The target was Alr8025, a protein from cyanobacteria of the order Nostocales, and the sequence used may represent only one domain. Its binding site was a largely helical surface bordered by loops, with nonpolar side chains lying among polar and charged ones.

Target sequence: MSKNPQGQPNWQPISRLPLIAQMIEQGLSDALTQYQNLQEAQNRPHVLDDYTVGRVIQVFGEEQQFLEIYSEQLTRWKQENLNATQREQIIKLEGLLEQLSTTVASILALTDELKQKTIEKVLDKPDLEIGLDVLLGNLKF

The binder was a 67-residue minibinder with two helices.

Starting sequence: EDFDDIFDKLLELLLLLLEFLALLAALAAKGGGPGSDGDVRAALFRVMSALRMLRRSIFRFLFFDDD

Backbone model:
């Protein structure tokens, strides 16, 4: 039978290193921003409702799966005959992935703490929309 | 193959353009213009959300889409 998309990813050729590098770099910048936004929400008890908490967990749980695939892709590229520039870029990306993995784990841990404080759905918080709705990807265009 | 190269370059360009828009929105939010903080932050929401959704779509297309 054909491959399961999640069980056997379509591994990418080294020619896609620039695209993948850009996605990893932007992903880290985004995760750092969202972690900061969650830290600001921490200072306001009952800021998150159950729906928002569930969306954060879903989004960043999926991000952890993406990181595993990125990591394996970099490992596979390291087995190829790479020039010095490609090798240096992959080493940089491995470091960025470590930071991203740590940041995503921190986001999930903080969200679990905030979940314990969220008892009611009394949430009409415009000041929360700036970070958390963007983090959850609720806006579509 | 030529289509794949063009497609990759378009994705790289789109990601760069959205990242530039996010930077401009972030700078505008720091500028703290009178009476417009909510509008600037809403624009930042839209740009950051679009960028995140695009990255997730590209990821799924590259690694999970069957050719």
């Amino acid at each position: 039978m054909s491959k399961n998309p999640q069980g056997q990813p379509n591994w990418q050729p080294i020619s896609r290193l620039p695209l993948i590098a850009q996605m990893i770099e932007q992903g880290l910048s985004d995760a750092l921003t969202q972690y900061q936004n969650l830290q600001e929400a921490q200072n306001r008890p009952h800021v998150l409702d159950d729906y928002t908490v569930g969306r954060v967990i879903q989004v960043f749980g999926e991000e952890q799966q993406f990181l595993e695939i990125y990591s394996e892709q970099l490992t596979r590229w390291k087995q190829e005959n790479l020039n010095a520039t490609q090798r240096e870029q992959i080493i940089k990306l491995e470091g960025l992935l470590e930071q991203l993995s740590t940041t995503v784990a921190s986001i999930l841990a903080l969200t679990d703490e905030l979940k314990q404080k969220t008892i009611e759905k009394v949430l009409d918080k415009p000041d929360l929309e700036i970070g958390l709705d963007v983090l959850l990807g609720n806006l579509k265009f | 193959e030529d289509f794949d190269d063009i497609f990759d370059k378009l994705l790289e360009l789109l990601l760069l353009l959205l990242e530039f828009l996010a930077l401009l929105a972030a700078l505008a939010a720091k500028g703290g213009g009178p009476g417009s903080d909510g509008d600037v932050r809403a624009a930042l929401f839209r740009v950051m959300s679009a960028l995140r959704m695009l990255r997730r779509s590209i990821f799924r297309f590259l690694f999970f889409d069957d050719d």

At the outset, the binder's first helix lay along target Arg16, Leu19, Gln22 and Gln26. Its second formed salt bridges with target Asp30 and Glu62, then ended in nonpolar residues against target Met23, Phe66, Ile69 and the loop around Asn10. All structures and binding outcomes were computed rather than measured. Each candidate was built on, and compared with, the best design so far, termed the incumbent.

## Candidate 1: positions 19 and 46

The variant with histidine in place of Glu19 and tryptophan in place of Arg46 showed reduced predicted binding. Histidine still touched target Gln26 but lost the glutamate's hydrogen bond to it. Tryptophan brought a previously unengaged position against target Tyr51 and Arg55, apparently without compensating.

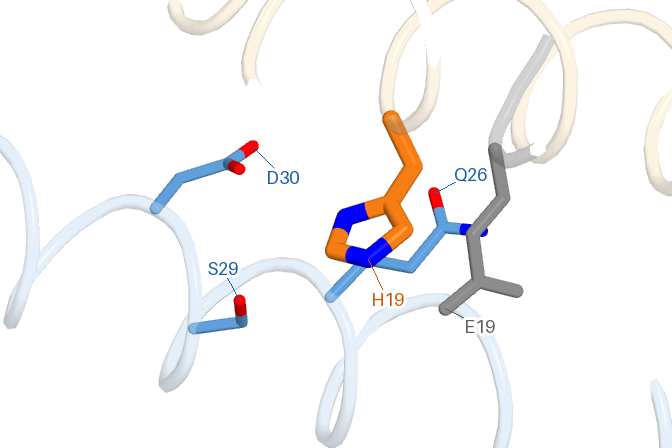
Histidine (orange) in place of Glu19 (gray), with target Gln26, Ser29 and Asp30 (blue). These views use one predicted model apiece and draw its polar contacts as dashes; a bond that most other predictions lack is treated as absent in the text.

## Candidate 2: positions 41 and 55

With methionine in place of Arg41 and tyrosine in place of Arg55, predicted binding fell. The binder shifted, and methionine gained contact with target Asn37 and Val47. Tyrosine kept contact with target Met23 and hydrogen-bonded to Tyr70, but lacked the charge to sustain the arginine's salt bridge to target Asp30.

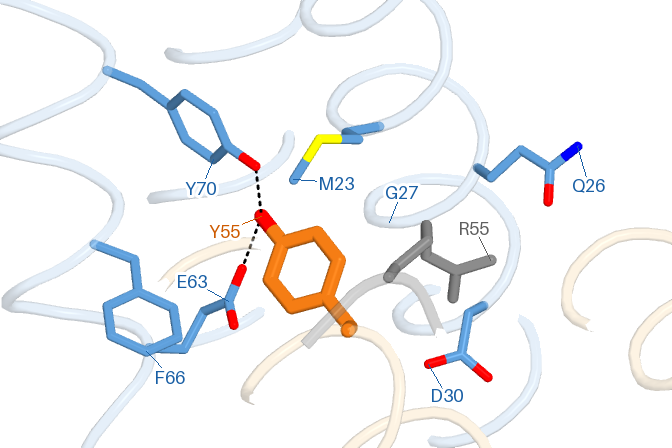
Tyrosine in place of Arg55, with target Met23, Asp30 and Tyr70.

## Candidate 3: positions 42 and 56

Leucine in place of Ala42 and asparagine in place of Arg56 left the modelled hold neither firmer nor looser. Leucine reached target Thr52. Asparagine exchanged the salt bridge to target Glu62 for hydrogen bonds to that residue and the Val59 backbone, suggesting that a neutral polar group could serve here.

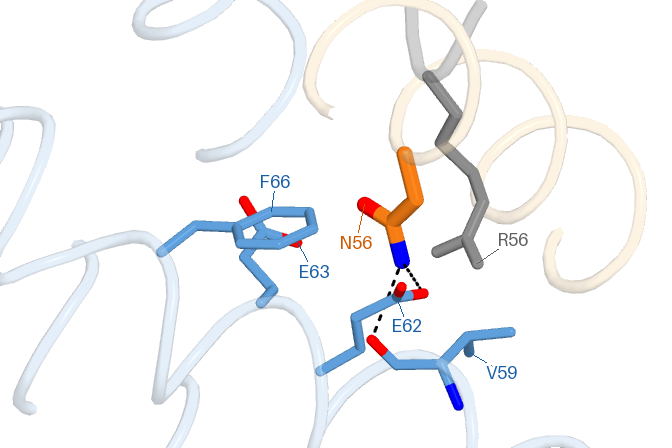
Asparagine in place of Arg56, with target Val59, Glu62 and Phe66.

## Candidate 4: positions 51 and 60

Tyrosine in place of both Leu51 and Arg60 moved predicted binding downward. Binder Tyr51 hydrogen-bonded to the backbone of target Gln26, which the leucine had only grazed. Binder Tyr60 rested on target Phe66 but surrendered the salt bridge to Glu62, a possible cost alongside the accompanying shift in pose.

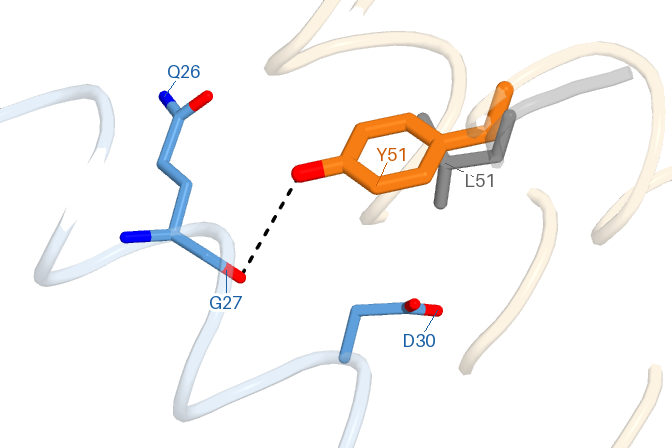
Tyrosine in place of Leu51, with target Gln26, Gly27 and Asp30, and the old binder superposed on the new pose.

## Candidate 5: positions 45 and 63

The variant with tryptophan in place of Phe45 and tyrosine in place of Phe63 showed essentially unchanged predicted binding. Tryptophan merely brushed target Gln34. Tyrosine preserved the ring's contacts with target Pro9, Gln12, Ile20 and Ile69, reached Trp11 and hydrogen-bonded to Gln73. These additions brought the pair no evident gain.

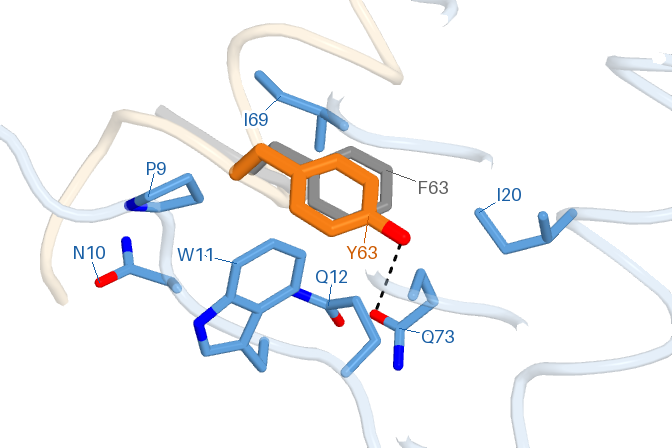
Tyrosine in place of Phe63, with target Pro9, Trp11 and Gln73.

## Candidate 6: positions 15, 16 and 52

With tyrosine in place of Leu15, histidine in place of Leu16 and lysine in place of Arg52, computed binding declined. The pose changed, and neither new ring engaged the target, whereas the leucines had met Gln22 and Gln26. Lysine paired with target Glu63 instead of Asp30. The cost could not be assigned to one mutation.

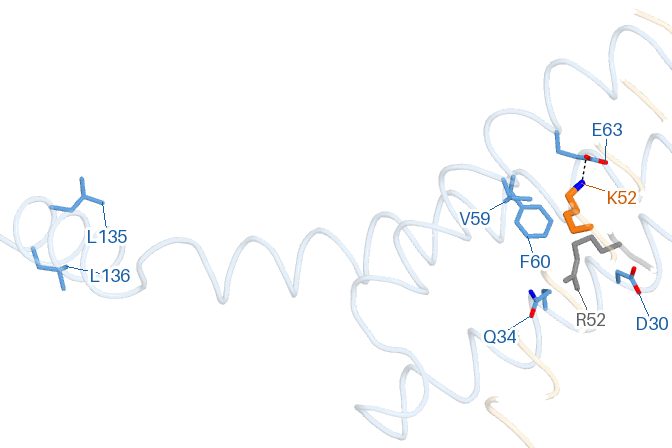
Lysine in place of Arg52, with target Asp30, Phe60 and Glu63.

## Candidate 7: positions 56 and 59

Tyrosine in place of Arg56 and leucine in place of Phe59 gave a predicted hold much like the incumbent's. Tyrosine lost the salt bridge to target Glu62 but hydrogen-bonded to Glu63 and the Val59 backbone. Leucine kept target Phe66 and Tyr70 while trading Ile69 for Met23, so this patch seemed not to require an aromatic partner.

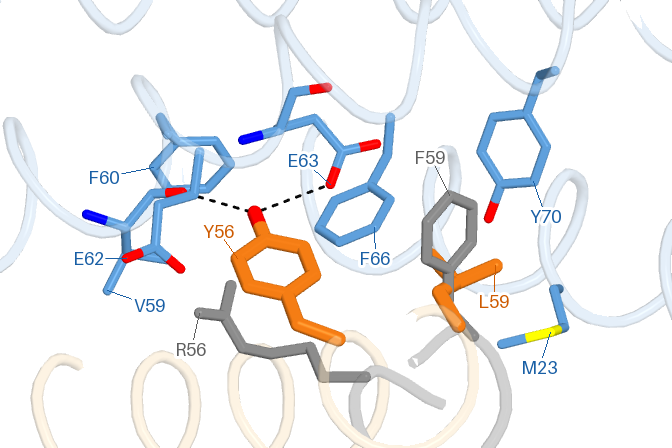
Tyrosine in place of Arg56 and leucine in place of Phe59, with target Met23, Glu63 and Phe66.

## Candidate 8: positions 12, 45 and 50

Aspartate in place of Glu12, isoleucine in place of Phe45 and glutamate in place of Ala50 moved predicted binding neither up nor down. The shorter aspartate lost target Leu19 and Gln22. In a shifted pose, isoleucine settled against target Leu38 and Leu48, and glutamate paired with target Arg55. Gains and losses may have cancelled.

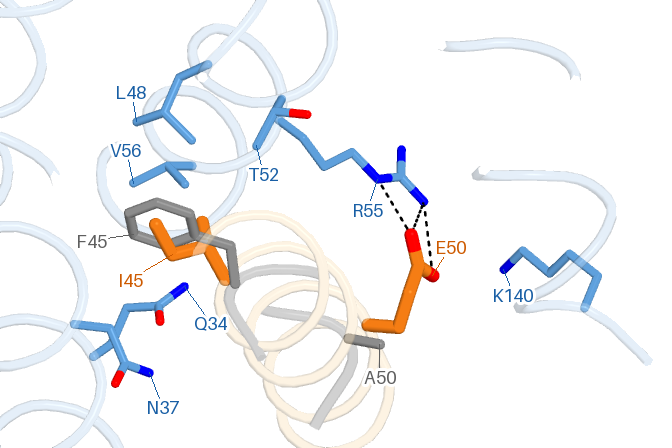
Isoleucine in place of Phe45 and glutamate in place of Ala50, with target Leu48 and Arg55, and the old binder superposed on the new pose.

## Candidate 9: positions 52, 56 and 63

The variant with lysine in place of Arg52, glutamate in place of Arg56 and isoleucine in place of Phe63 showed weaker predicted binding. Lysine again switched from target Asp30 to Glu63. Glutamate put a negative charge beside target Glu62 and Glu63, while isoleucine retained only Pro9 and the backbone bond to Asn10. Repulsion and lost packing were both plausible causes.

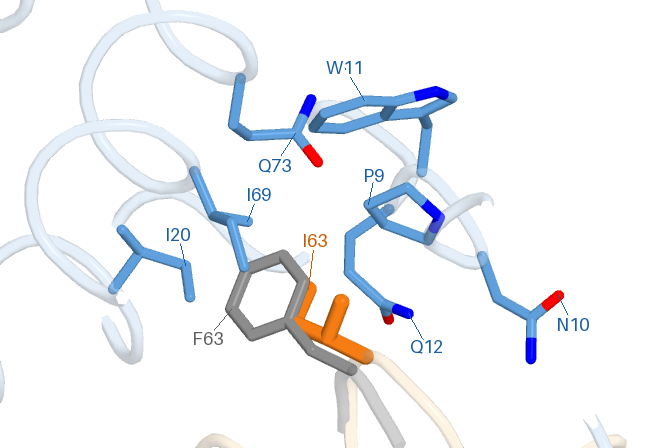
Isoleucine in place of Phe63, with target Pro9, Asn10 and Ile69.

## Candidate 10: positions 44, 46 and 63

With tyrosine in place of Leu44, threonine in place of Arg46 and tyrosine in place of Phe63, predicted binding improved, and all three mutations entered the incumbent. Positions 44 and 46 made no stable contact before or after. Binder Tyr63 again reached target Trp11 and Gln73, and added a hydrogen bond involving Asn10. Since it had brought no gain alongside Trp45, the credit belonged to the combination.

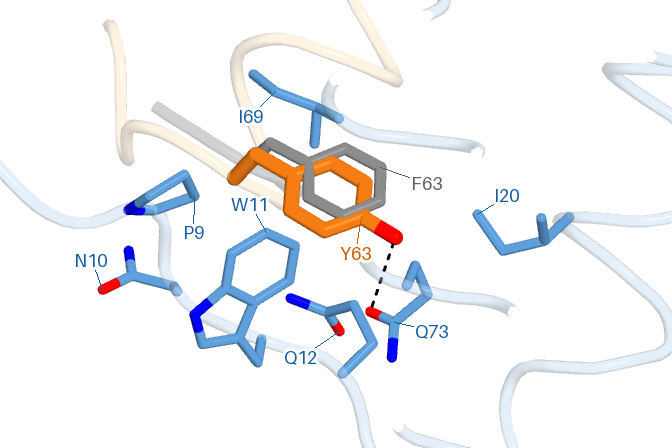
Tyrosine in place of Phe63, with target Asn10, Trp11 and Gln73.

## Candidate 11: positions 3 and 59

Arginine in place of Phe3 and isoleucine in place of Phe59 left the modelled hold about as firm as before. Position 3 stayed clear of the target. Isoleucine lost target Ile69 but kept Met23, Phe66 and Tyr70, again suggesting that an aliphatic side chain sufficed.

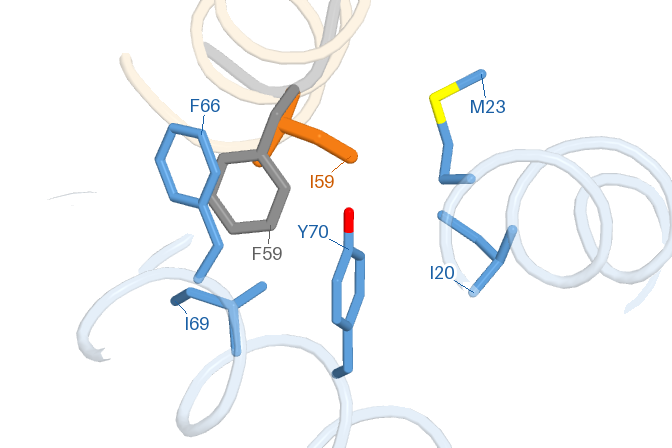
Isoleucine in place of Phe59, with target Met23, Phe66 and Tyr70.

## Candidate 12: positions 45 and 63

Isoleucine in place of Phe45 and phenylalanine in place of Tyr63 lowered predicted binding. Isoleucine gained packing around target Leu38 and Leu48, but the pose shifted and the first helix lost contacts. Phenylalanine gave up target Trp11 and the hydrogen bond to Gln73, consistent with a role for the hydroxyl, though not isolating it.

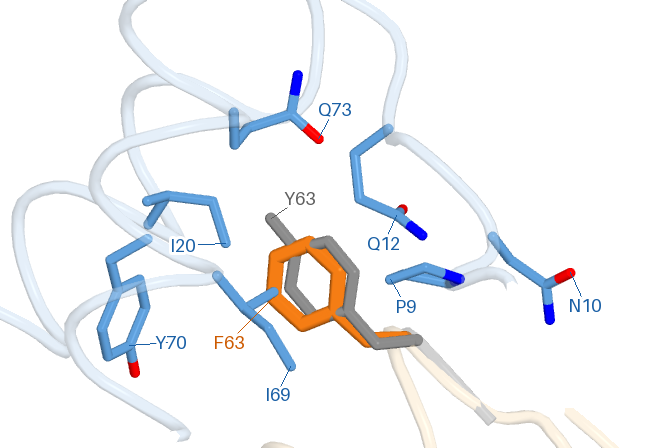
Phenylalanine in place of Tyr63, with target Asn10, Ile69 and Gln73.

## Candidate 13: positions 56 and 60

The variant with isoleucine in place of Arg56 and lysine in place of Arg60 showed greatly reduced predicted binding. The binder shifted, although lysine preserved its position's salt bridge to target Glu62. Isoleucine lost the corresponding bridge and lay against target Val59 and Phe66. Unlike asparagine or tyrosine, it offered the nearby glutamates no polar group, which may have contributed.

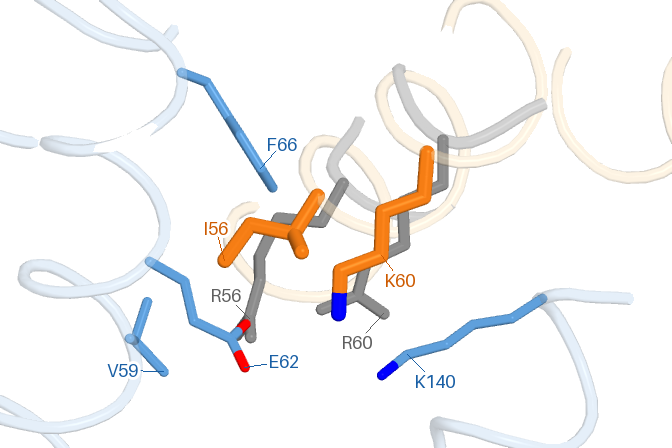
Isoleucine in place of Arg56 and lysine in place of Arg60, with target Val59, Glu62 and Phe66.

## Candidate 14: positions 48, 55 and 63

With tyrosine in place of both Met48 and Arg55, and aspartate in place of Tyr63, predicted binding fell sharply. No reliable pose emerged, so new contacts could not be read. The mutations removed a methionine that had touched target Thr33, an arginine paired with Asp30 and the ring beside Pro9 and Ile69, where a small charged group would probably fit poorly.

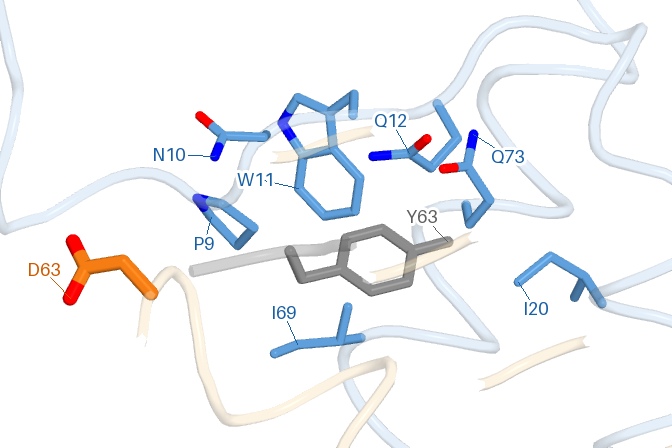
Aspartate in place of Tyr63, superposed on the earlier pose, with target Pro9, Trp11 and Ile69.

## Candidate 15: positions 3 and 18

Arginine in place of Phe3 and serine in place of Leu18 made the predicted hold firmer, and both were carried forward. Serine exchanged packing on target Gln22 and Gln26 for a hydrogen bond to Asp30. The binder repositioned, pairing its Asp4 with target Arg16 and its Asp37 with target Arg44. The previously unengaged position 3 now placed like charge near target Arg16, so serine and the new pose seemed the likelier contributors.

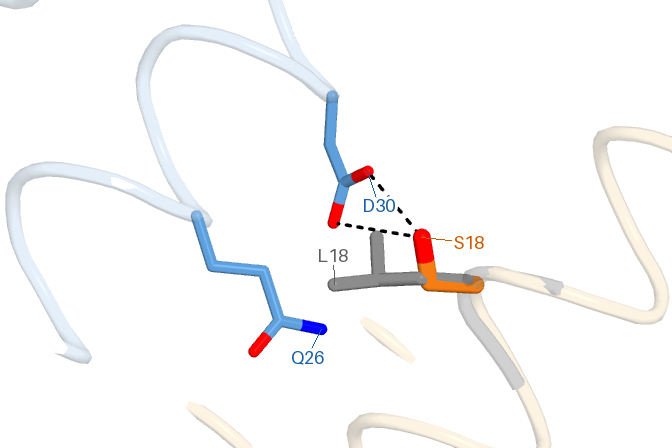
Serine in place of Leu18, with target Gln26 and Asp30, and the old binder superposed on the new pose.

## Candidate 16: positions 18 and 52

Leucine in place of Ser18 and alanine in place of Arg52 sent computed binding downward. The pose shifted as leucine returned to target Gln22 and Gln26, forfeiting the bond to Asp30. Alanine was too short to replace the arginine, which had bonded to target Gly27, Gln34 and Glu63 while lying across Val59 and Phe60. Either loss could have mattered.

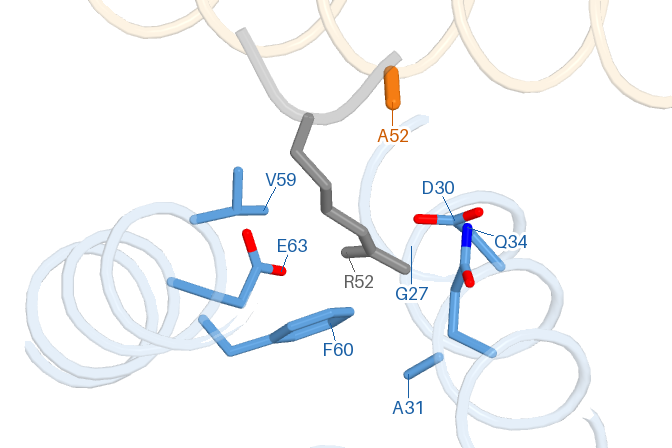
Alanine in place of Arg52, with target Gly27, Gln34 and Glu63.

## Candidate 17: positions 45 and 63

The variant with tryptophan in place of Phe45 and methionine in place of Tyr63 showed poorer predicted binding. Phenylalanine had by now settled among target Leu38, Ala41, Val47 and Leu48, whereas the bulkier tryptophan met only Gln34 and Asn37. Methionine lost target Gln12, Tyr70 and Gln73. Both sites thus appeared less well filled.

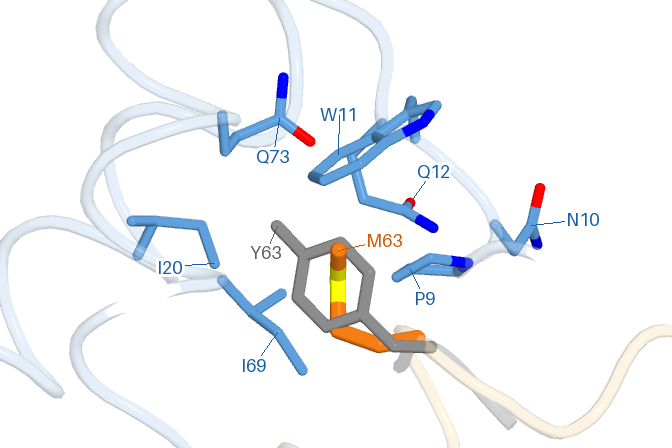
Methionine in place of Tyr63, with target Pro9, Gln12 and Gln73.

## Candidate 18: positions 38 and 49

With aspartate in place of Gly38 and isoleucine in place of Ser49, predicted binding rose, and both mutations were retained. Aspartate rested against target His46 and Val47, which glycine had scarcely reached. Isoleucine kept the serine's contact with target Arg55 and added Val56. Fuller packing probably helped, although the two contributions were not separated.

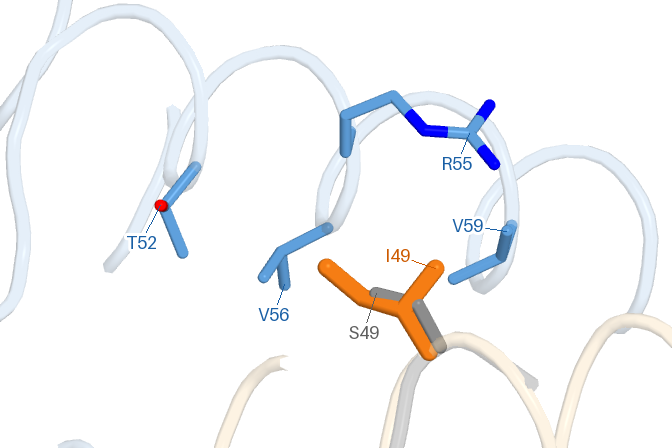
Isoleucine in place of Ser49, with target Thr52, Arg55 and Val56.

## The final design

This last candidate was the best overall, with a confidently modelled interface and far better predicted binding than the start. It carried the mutations to Arg3, Ser18, Asp38, Tyr44, Thr46, Ile49 and Tyr63.

Final sequence: EDRDDIFDKLLELLLLLSEFLALLAALAAKGGGPGSDDDVRAAYFTVMIALRMLRRSIFRFLYFDDD

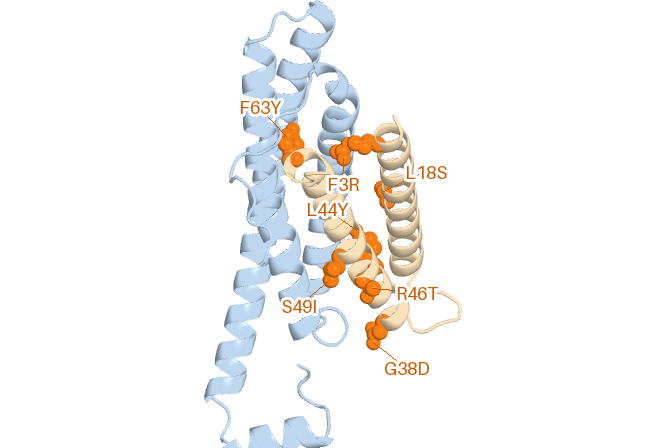
The final complex, with the target pale blue, the binder pale orange and side chains differing from the start as orange spheres.

## What the predictions favored

The modelled interface rested mainly on the binder's second helix, although every inference came from combined mutations. The predictions favored tyrosine at position 63, packed beside target Pro9 and Trp11 and hydrogen-bonded to Gln73. Position 59 accepted phenylalanine, leucine or isoleucine against target Phe66 and Tyr70. Arginines at 52 and 55 suited target Glu63, while position 56 appeared to need a positive or neutral polar group near Glu62.

Further along the site, the best design placed binder Phe45, Met48 and Ile49 on the nonpolar surface around target Leu38 and Val56, and binder Asp38 against target His46 and Val47. On the first helix, the predictions favored a small hydrogen-bond donor at 18, facing target Asp30.

Candidates that replaced binder Arg52, Arg55 or Arg60 all fared worse, as did those with glutamate or isoleucine at 56, or a nonaromatic residue at 63. These were the changes that the predictions suggested avoiding.